Student: The target is a HicB-like antitoxin domain-containing protein from a viral metagenome: MTYVYVVIENGDPYPAVYTSFAVAVSAAKVRHAETIIEELLEADGEPICSDLDVPENEITGKTLLYVEKGIHIEICKLPITSV

The starting design is a 65-residue minibinder: SIERIIRKVLEKVERIDNKRIIKIRLRKLVEYIERFLRENEGLDEEERRRLRAIRREIIRIIRSR

A model of the two together, with the target as the first chain:
Amino acid sequence: MTYVYVVIENGDPYPAVYTSFAVAVSAAKVRHAETIIEELLEADGEPICSDLDVPENEITGKTLLYVEKGIHIEICKLPITSV
Amino acid sequence: SIERIIRKVLEKVERIDNKRIIKIRLRKLVEYIERFLRENEGLDEEERRRLRAIRREIIRIIRSR
């Protein structure tokens, strides 16, 4: 069974599909890199609000990530079918 | 690209009017790049090379101060 990963941000899908969970997470990290970097620079040793280091949810196939200021990201593992 | 975003952040940090704060922020930026290279195995070699290059540039800036 062949699977792809779809990234949905606040209900809006990214314009690509990804071949692995790690690549899907990387796409989200790159899209929000400025926000995440600025959080890290300002945190002074404290944890940041964004959470993209979430292990894949292999039970549901749907993994939730968060970026500061209300950005909710869902990575969905979906099978490829001909029908 | 991630390199372009890191350069944008680097430019912002360099405008800070406090040499100690700049140095602290630059060290954190180096740590971010190192972690990003370590954890994002999907990066192609060209992007890795560009990230290593900007990391070296930042380290040189830190040492020049």
């Amino acid at each position: 069974m062949t699977y792809v990963y779809v990234v949905i941000e606040n209900g809006d899908p990214y314009p690509a599909v990804y071949t692995s969970f790690a690549v899907a997470v990387s796409a989200a990290k790159v899209r929000h890199a400025e926000t995440i970097i600025e959080e890290l620079l300002e945190a002074d040793g404290e944890p940041i609000c964004s959470d993209l280091d979430v292990p894949e949810n292999e039970i549901t196939g749907k993994t939730l990530l968060y970026v500061e200021k209300g950005i909710h990201i869902e990575i969905c593992k979906l099978p490829i079918t001909s029908v | 690209s991630i390199e372009r975003i890191i350069r944008k952040v680097l430019e912002k940090v360099e405008r800070i009017d406090n040499k100690r704060i700049i140095k602290i922020r630059l060290r954190k930026l180096v740590e971010y790049i190192e972690r990003f290279l370590r954890e994002n195995e999907g990066l192609d070699e060209e992007e890795r090379r560009r990230l290593r290059a900007i990391r070296r540039e930042i380290i040189r800036i830190i040492r020049s101060r």

Where do they meet?

Tutor: Mainly along the target's helical stretch from S26 to E42, which mixes nonpolar and charged side chains. The binder's helix 1 packs I5 and V9 against it and pairs K8 and K12 with target glutamates. Helix 2 rests R25, K28 and Y32 on the target's I37, L40 and L41. Every structure and binding outcome here is a prediction, with no affinity measurement behind it.

Student: Each step mutates the parent, the best design so far. What does L to K at position 29 do?

Tutor: It is predicted to bind worse. The binder's L29, on helix 2, grazes the target's I37 and L41, and with lysine the model cannot place the binder reliably. A charge probably sits poorly beside those nonpolar residues.

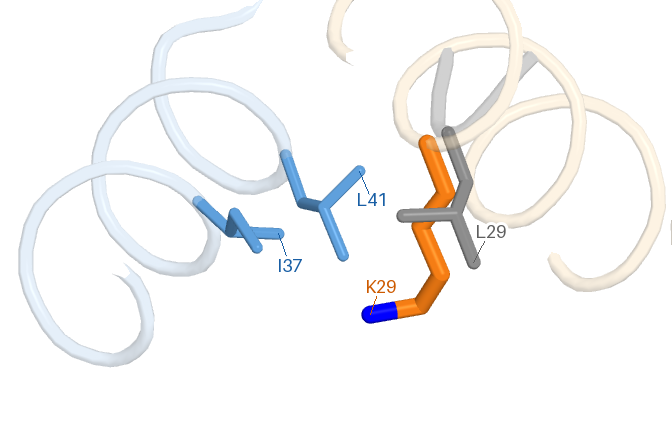
L to K at position 29, overlaid on the parent's pose by target I37 and L41, with the old side chain gray, the new orange and the target blue. In every panel, a dashed line is a polar contact in that particular model; the text follows the consensus of the predictions, so the two can differ.

Student: And K to R at position 12, R to E at 25 and Y to M at 32?

Tutor: That ranks far lower, with no dependable pose. In the parent, K12 forms salt bridges with target E34 and E38, R25 hydrogen-bonds to the L41 backbone, and Y32 covers I37 and L40. Reversing a charge near an acidic surface and removing a ring are both plausible causes.

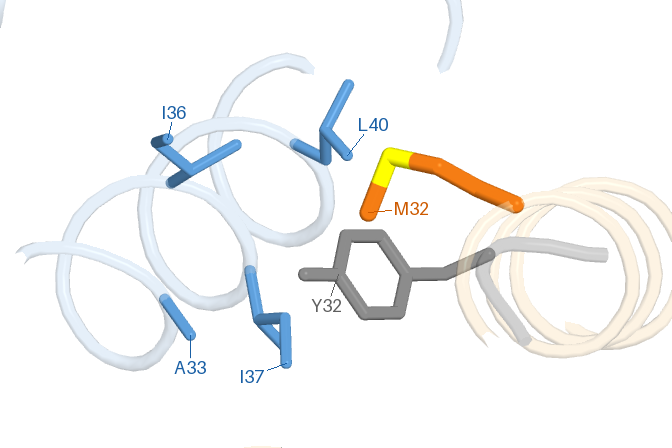
Y to M at position 32, near target I37 and L40.

Student: R to N at position 65?

Tutor: The ranking hardly moves, so the parent stays. Neither residue at the binder's tail makes steady contact with the target.

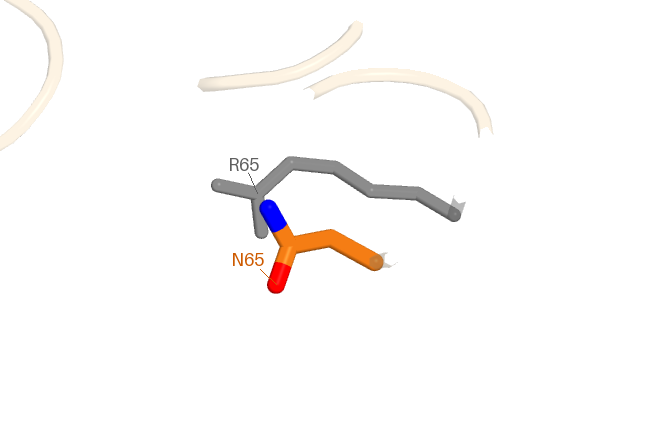
R to N at position 65, with no target residue close enough to draw.

Student: What about G to A at position 42?

Tutor: It is predicted to be harmless, but no gain, and is not kept. The binder's loop glycine has no lasting contact, and alanine only brushes target V23.

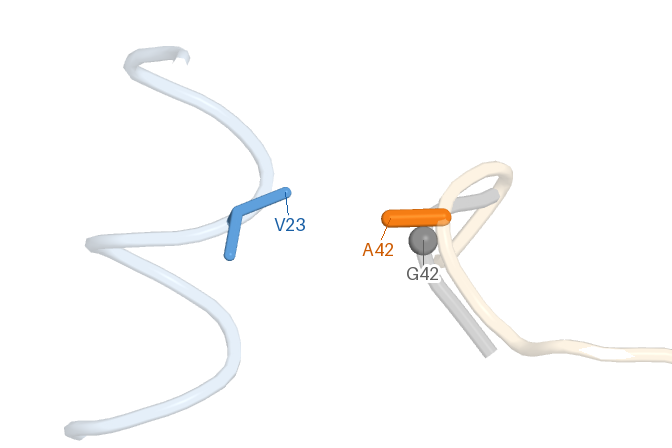
G to A at position 42, beside target V23.

Student: L to H at position 29?

Tutor: The design is much less likely to bind, by the model. Leucine's light touch on target I37 and L41 gives way to an uncertain pose. Histidine is polar, like lysine, suggesting that this spot needs a nonpolar side chain.

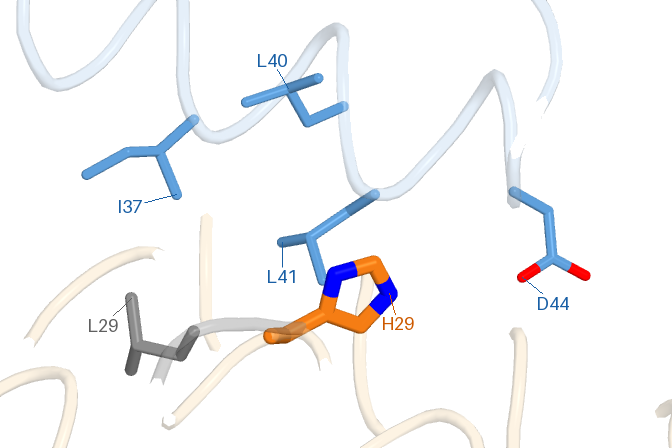
L to H at position 29, near target I37, L40 and L41.

Student: I to L at position 2?

Tutor: This ranks far higher and becomes the parent. Both residues, near the start of helix 1, only skim target A33, so the contacts don't explain the gain. Leucine generally suits helices better, which may contribute.

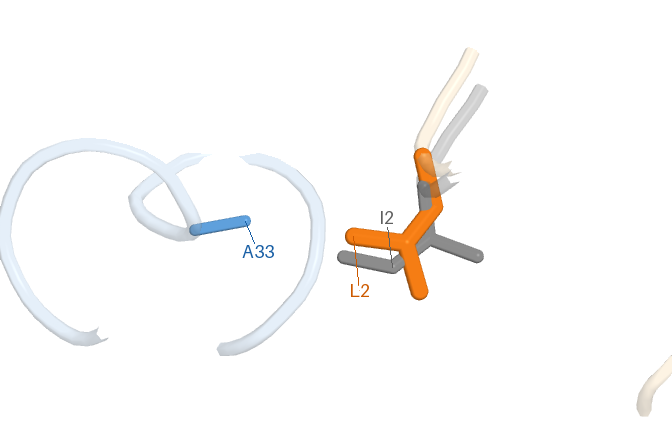
I to L at position 2, beside target A33.

Student: Next, K to E at position 12, Y to D at 32 and F to W at 36?

Tutor: Together they are predicted to be very harmful, and no clear pose emerges. Glutamate replaces a lysine paired with target E34 and E38, inviting repulsion, and aspartate replaces the ring on I37 and L40. The parent's F36 lies against target K29 and V30, but tryptophan's own effect cannot be separated.

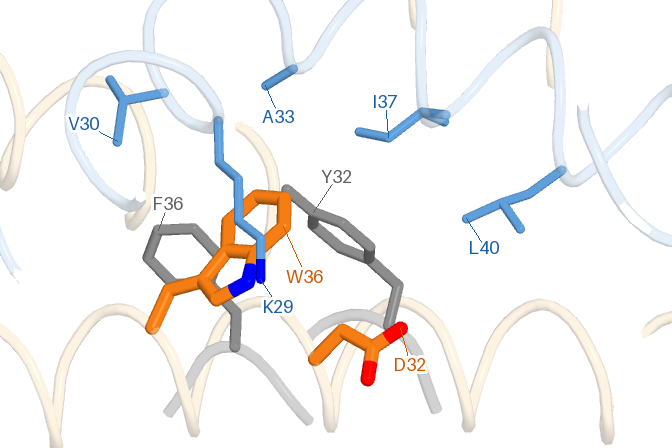
F to W at position 36 and Y to D at 32, near target K29, V30, I37 and L40.

Student: R to I at position 25, K to S at 28 and F to Y at 36?

Tutor: Predicted binding is far worse, with the placement unresolved. The parent's R25 and K28 both hydrogen-bond to the target's L41 backbone, and K28 pairs with D44. Isoleucine's side chain cannot donate that bond, and serine is probably too short. Tyrosine also adds a hydroxyl to the ring on target K29 and V30.

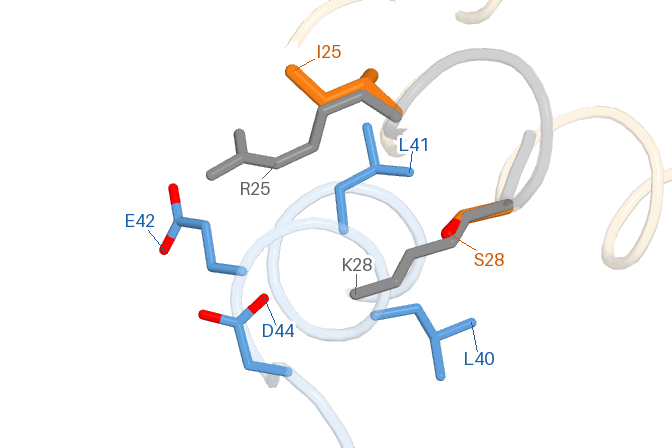
K to S at position 28 and R to I at 25, overlaid on the parent's pose by target L41 and D44.

Student: How about I to V at position 5, V to A at 9 and R to Y at 25?

Tutor: It ranks much lower and has no trustworthy pose. The parent's I5 sits on target A33 and E34, and V9 on I37. Shrinking both may loosen helix 1, while tyrosine removes the arginine that bonds to target L41.

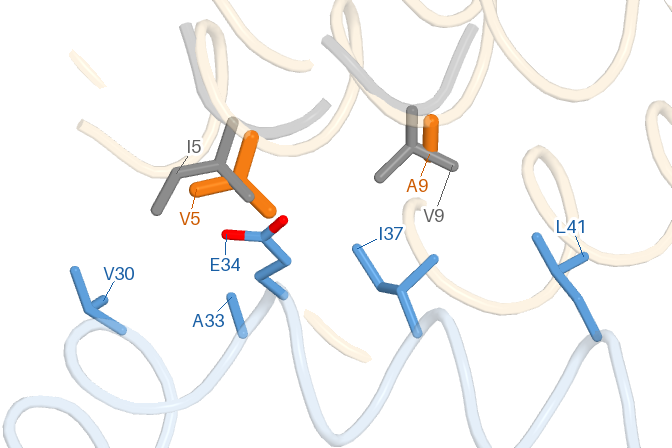
I to V at position 5 and V to A at 9, near target A33, E34 and I37.

Student: R to I at position 25, F to A at 36 and N to Q at 40?

Tutor: By the model, binding becomes far less likely. No pose settles once the binder gives up arginine's bond to target L41, the ring on K29 and V30, and the loop asparagine bonded to S26. Any of these could matter.

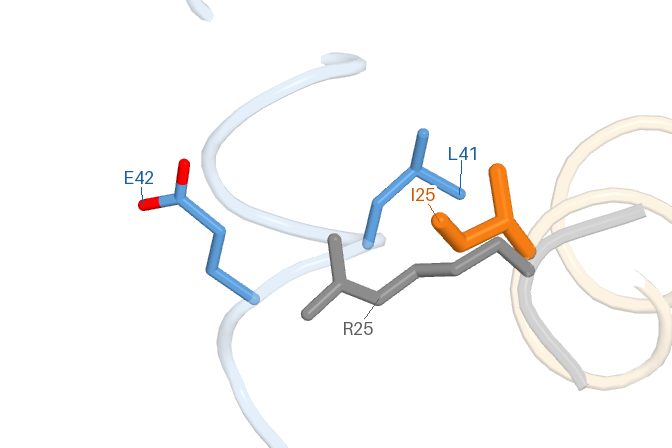
R to I at position 25, overlaid on the parent's pose by target L41 and E42.

Student: I to A at position 5, R to K at 25 and R to E at 52?

Tutor: The result ranks level with the parent, which stays. Alanine still packs against target A33 and E34. Lysine keeps the bond to the L41 backbone and adds a salt bridge with E42, while binder position 52, on helix 3, stays out of contact. The binder's K8 loses its bridge to E34 and K28 its bond to L41, so gains and losses may cancel.

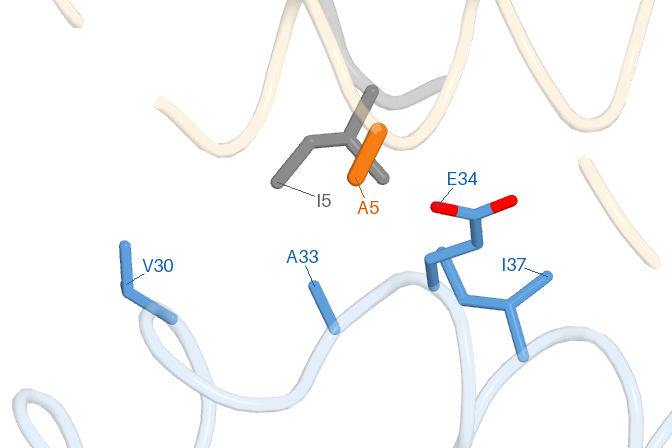
I to A at position 5, near target A33 and E34.

Student: K to W at position 12?

Tutor: That is predicted to bind far worse. The salt bridges to target E34 and E38 vanish, tryptophan leans on L41, and the pose shifts. The binder's R25 reaches D44 and L29 packs against I37, but helix 1 loses I5 on A33, K8's bridge to E34 and V9 on I37. The lysine seems to hold that helix in register.

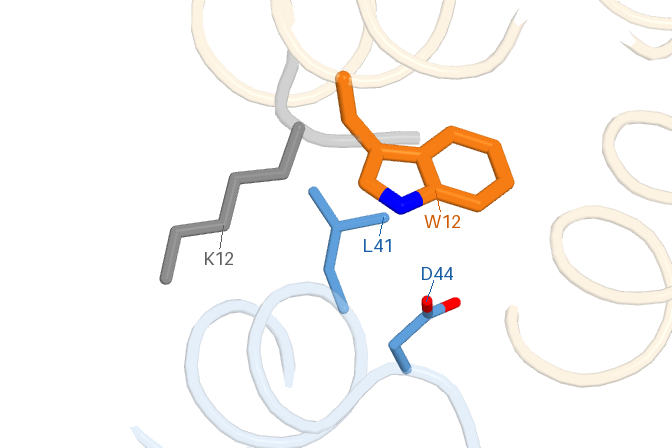
K to W at position 12, with the parent overlaid on the new pose by target L41 and D44.

Student: N to Y at position 40?

Tutor: It ranks lower. Tyrosine still touches target S26 but lacks asparagine's hydrogen bond to it. The binder's K28 also loses its bond to L41, and R35 approaches the like-charged target K29. A small polar residue appears to fit better.

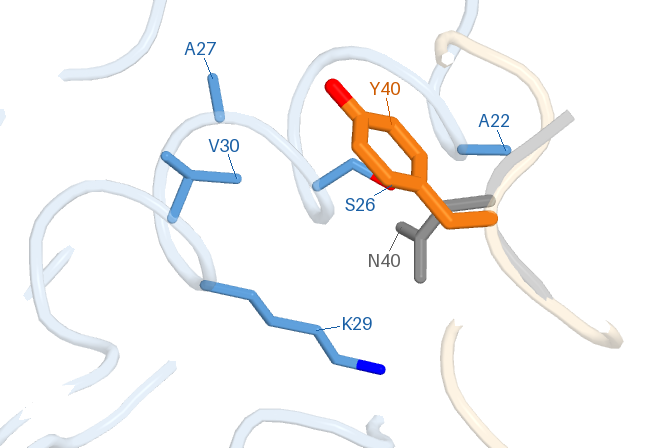
N to Y at position 40, near target S26 and K29.

Student: R to N at position 25, K to F at 28 and F to L at 36?

Tutor: The model finds this much less likely to bind, and the pose is uncertain. Both long, positive side chains bonded to target L41 are gone, as is the ring on K29 and V30. Their individual shares are unknown.

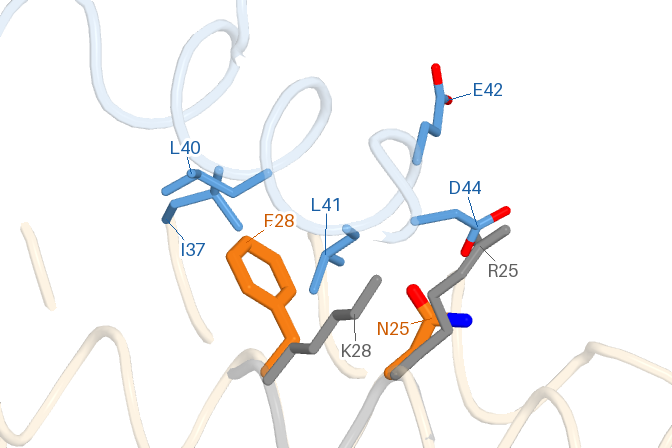
K to F at position 28 and R to N at 25, overlaid on the parent's pose by target L41 and D44.

Student: F to W at position 36, E to P at 41 and E to P at 45?

Tutor: The set is predicted to be helpful and makes the new parent. Tryptophan keeps phenylalanine's packing on target K29 and V30 and extends it to S26. Binder positions 41, in the loop, and 45, on helix 3, have no steady contact before or after. Prolines might stiffen that turn, so tryptophan cannot take sole credit.

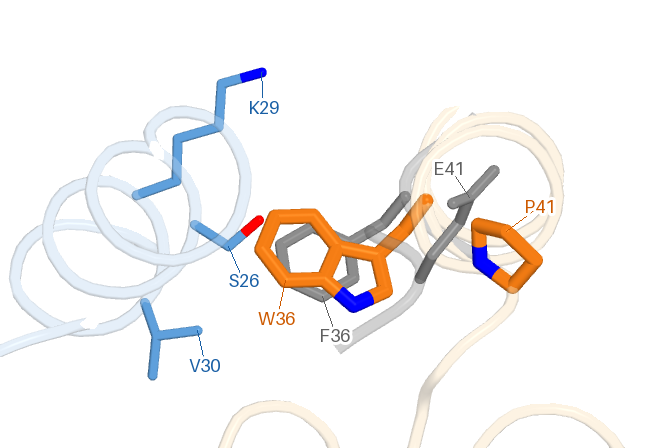
F to W at position 36 and E to P at 41, with target S26, K29 and V30.

Student: R to E at position 4, I to R at 24 and N to Y at 40?

Tutor: This ranks far lower. Binder position 4 remains out of contact, and R24 gains a salt bridge with target D44. But tyrosine trades the S26 hydrogen bond for one to K29, and the binder's K28 loses its bond to the A43 backbone. Tyrosine ranks lower on its own too, making it a suspect.

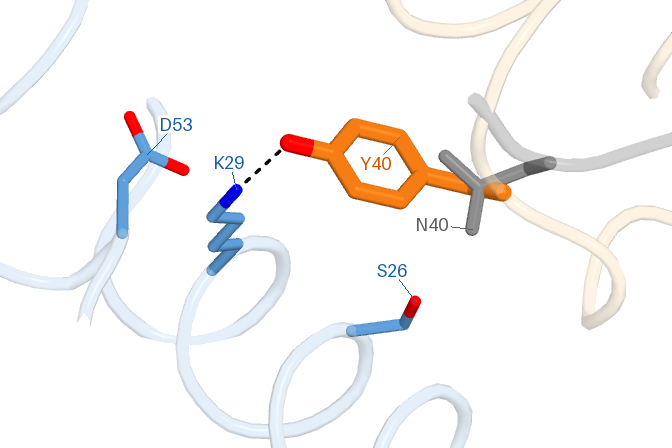
N to Y at position 40, near target S26, K29 and D53.

Student: I to Y at position 5, L to D at 29 and Y to W at 32?

Tutor: It is predicted to bind much worse, with no reliable placement. Larger rings may crowd target A33 and E34 at position 5, and I37 and L40 at 32. Aspartate puts a charge near I37 and L41, where lysine and histidine also fare poorly.

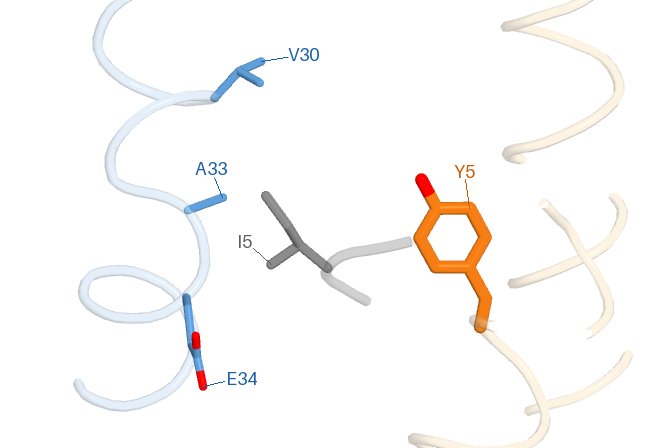
I to Y at position 5, overlaid on the parent's pose by target V30, A33 and E34.

Student: I to A at position 5, I to T at 16 and N to F at 40?

Tutor: These are predicted to be very harmful. Alanine keeps its contacts with target A33 and E34, and binder loop position 16 has none either way. Phenylalanine packs against S26, K29 and V30 but cannot hydrogen-bond. The binder's V9, K12 and K28 gain contacts, yet R25 slips off L41, Y32 off I37, and K28 loses its A43 bond. Since A5 is tolerated in another combination, phenylalanine seems the likelier cause.

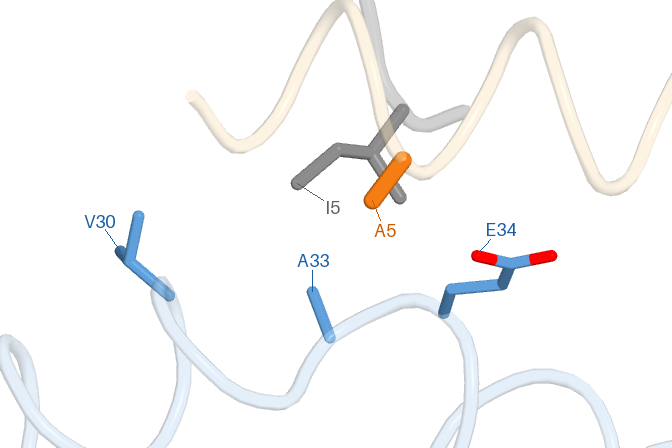
I to A at position 5, near target V30, A33 and E34.

Student: Which design comes out best?

Tutor: The one with I to L at position 2, F to W at 36, and E to P at 41 and 45. It ranks far above the start, with a confidently predicted interface: SLERIIRKVLEKVERIDNKRIIKIRLRKLVEYIERWLRENPGLDPEERRRLRAIRREIIRIIRSR

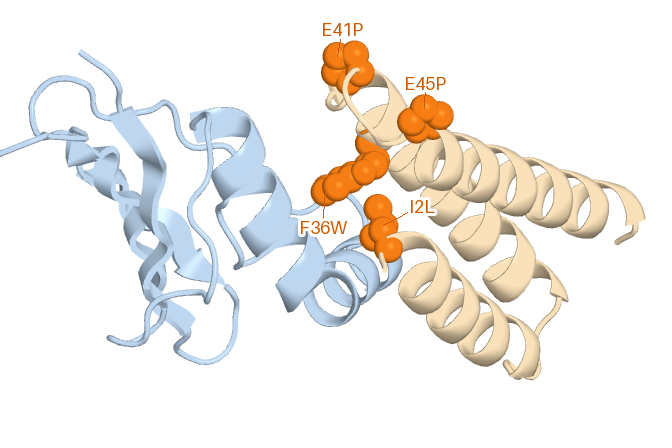
The final complex, with the target pale blue, the binder pale orange and the changed side chains as orange spheres.

Student: So what does this target want from a binder?

Tutor: The predictions favor nonpolar cover for its I37, L40 and L41, supplied by the binder's V9, L29 and Y32, and a compact side chain at position 5 against A33. Leucine is favored at 2, for unclear reasons. They favor lysine at 12 facing target E34 and E38, and long, positive residues at 25 and 28 near L41. Toward target S26, K29 and V30, they favor an aromatic at 36, with tryptophan ranking higher alongside the prolines, and asparagine at 40. The evidence for positions 9, 25, 28, 32 and 36 comes only from combined mutations.

They disfavor polar or charged residues at 29, losing the positive charge at 12, and rings at 40, even when those rings make new contacts.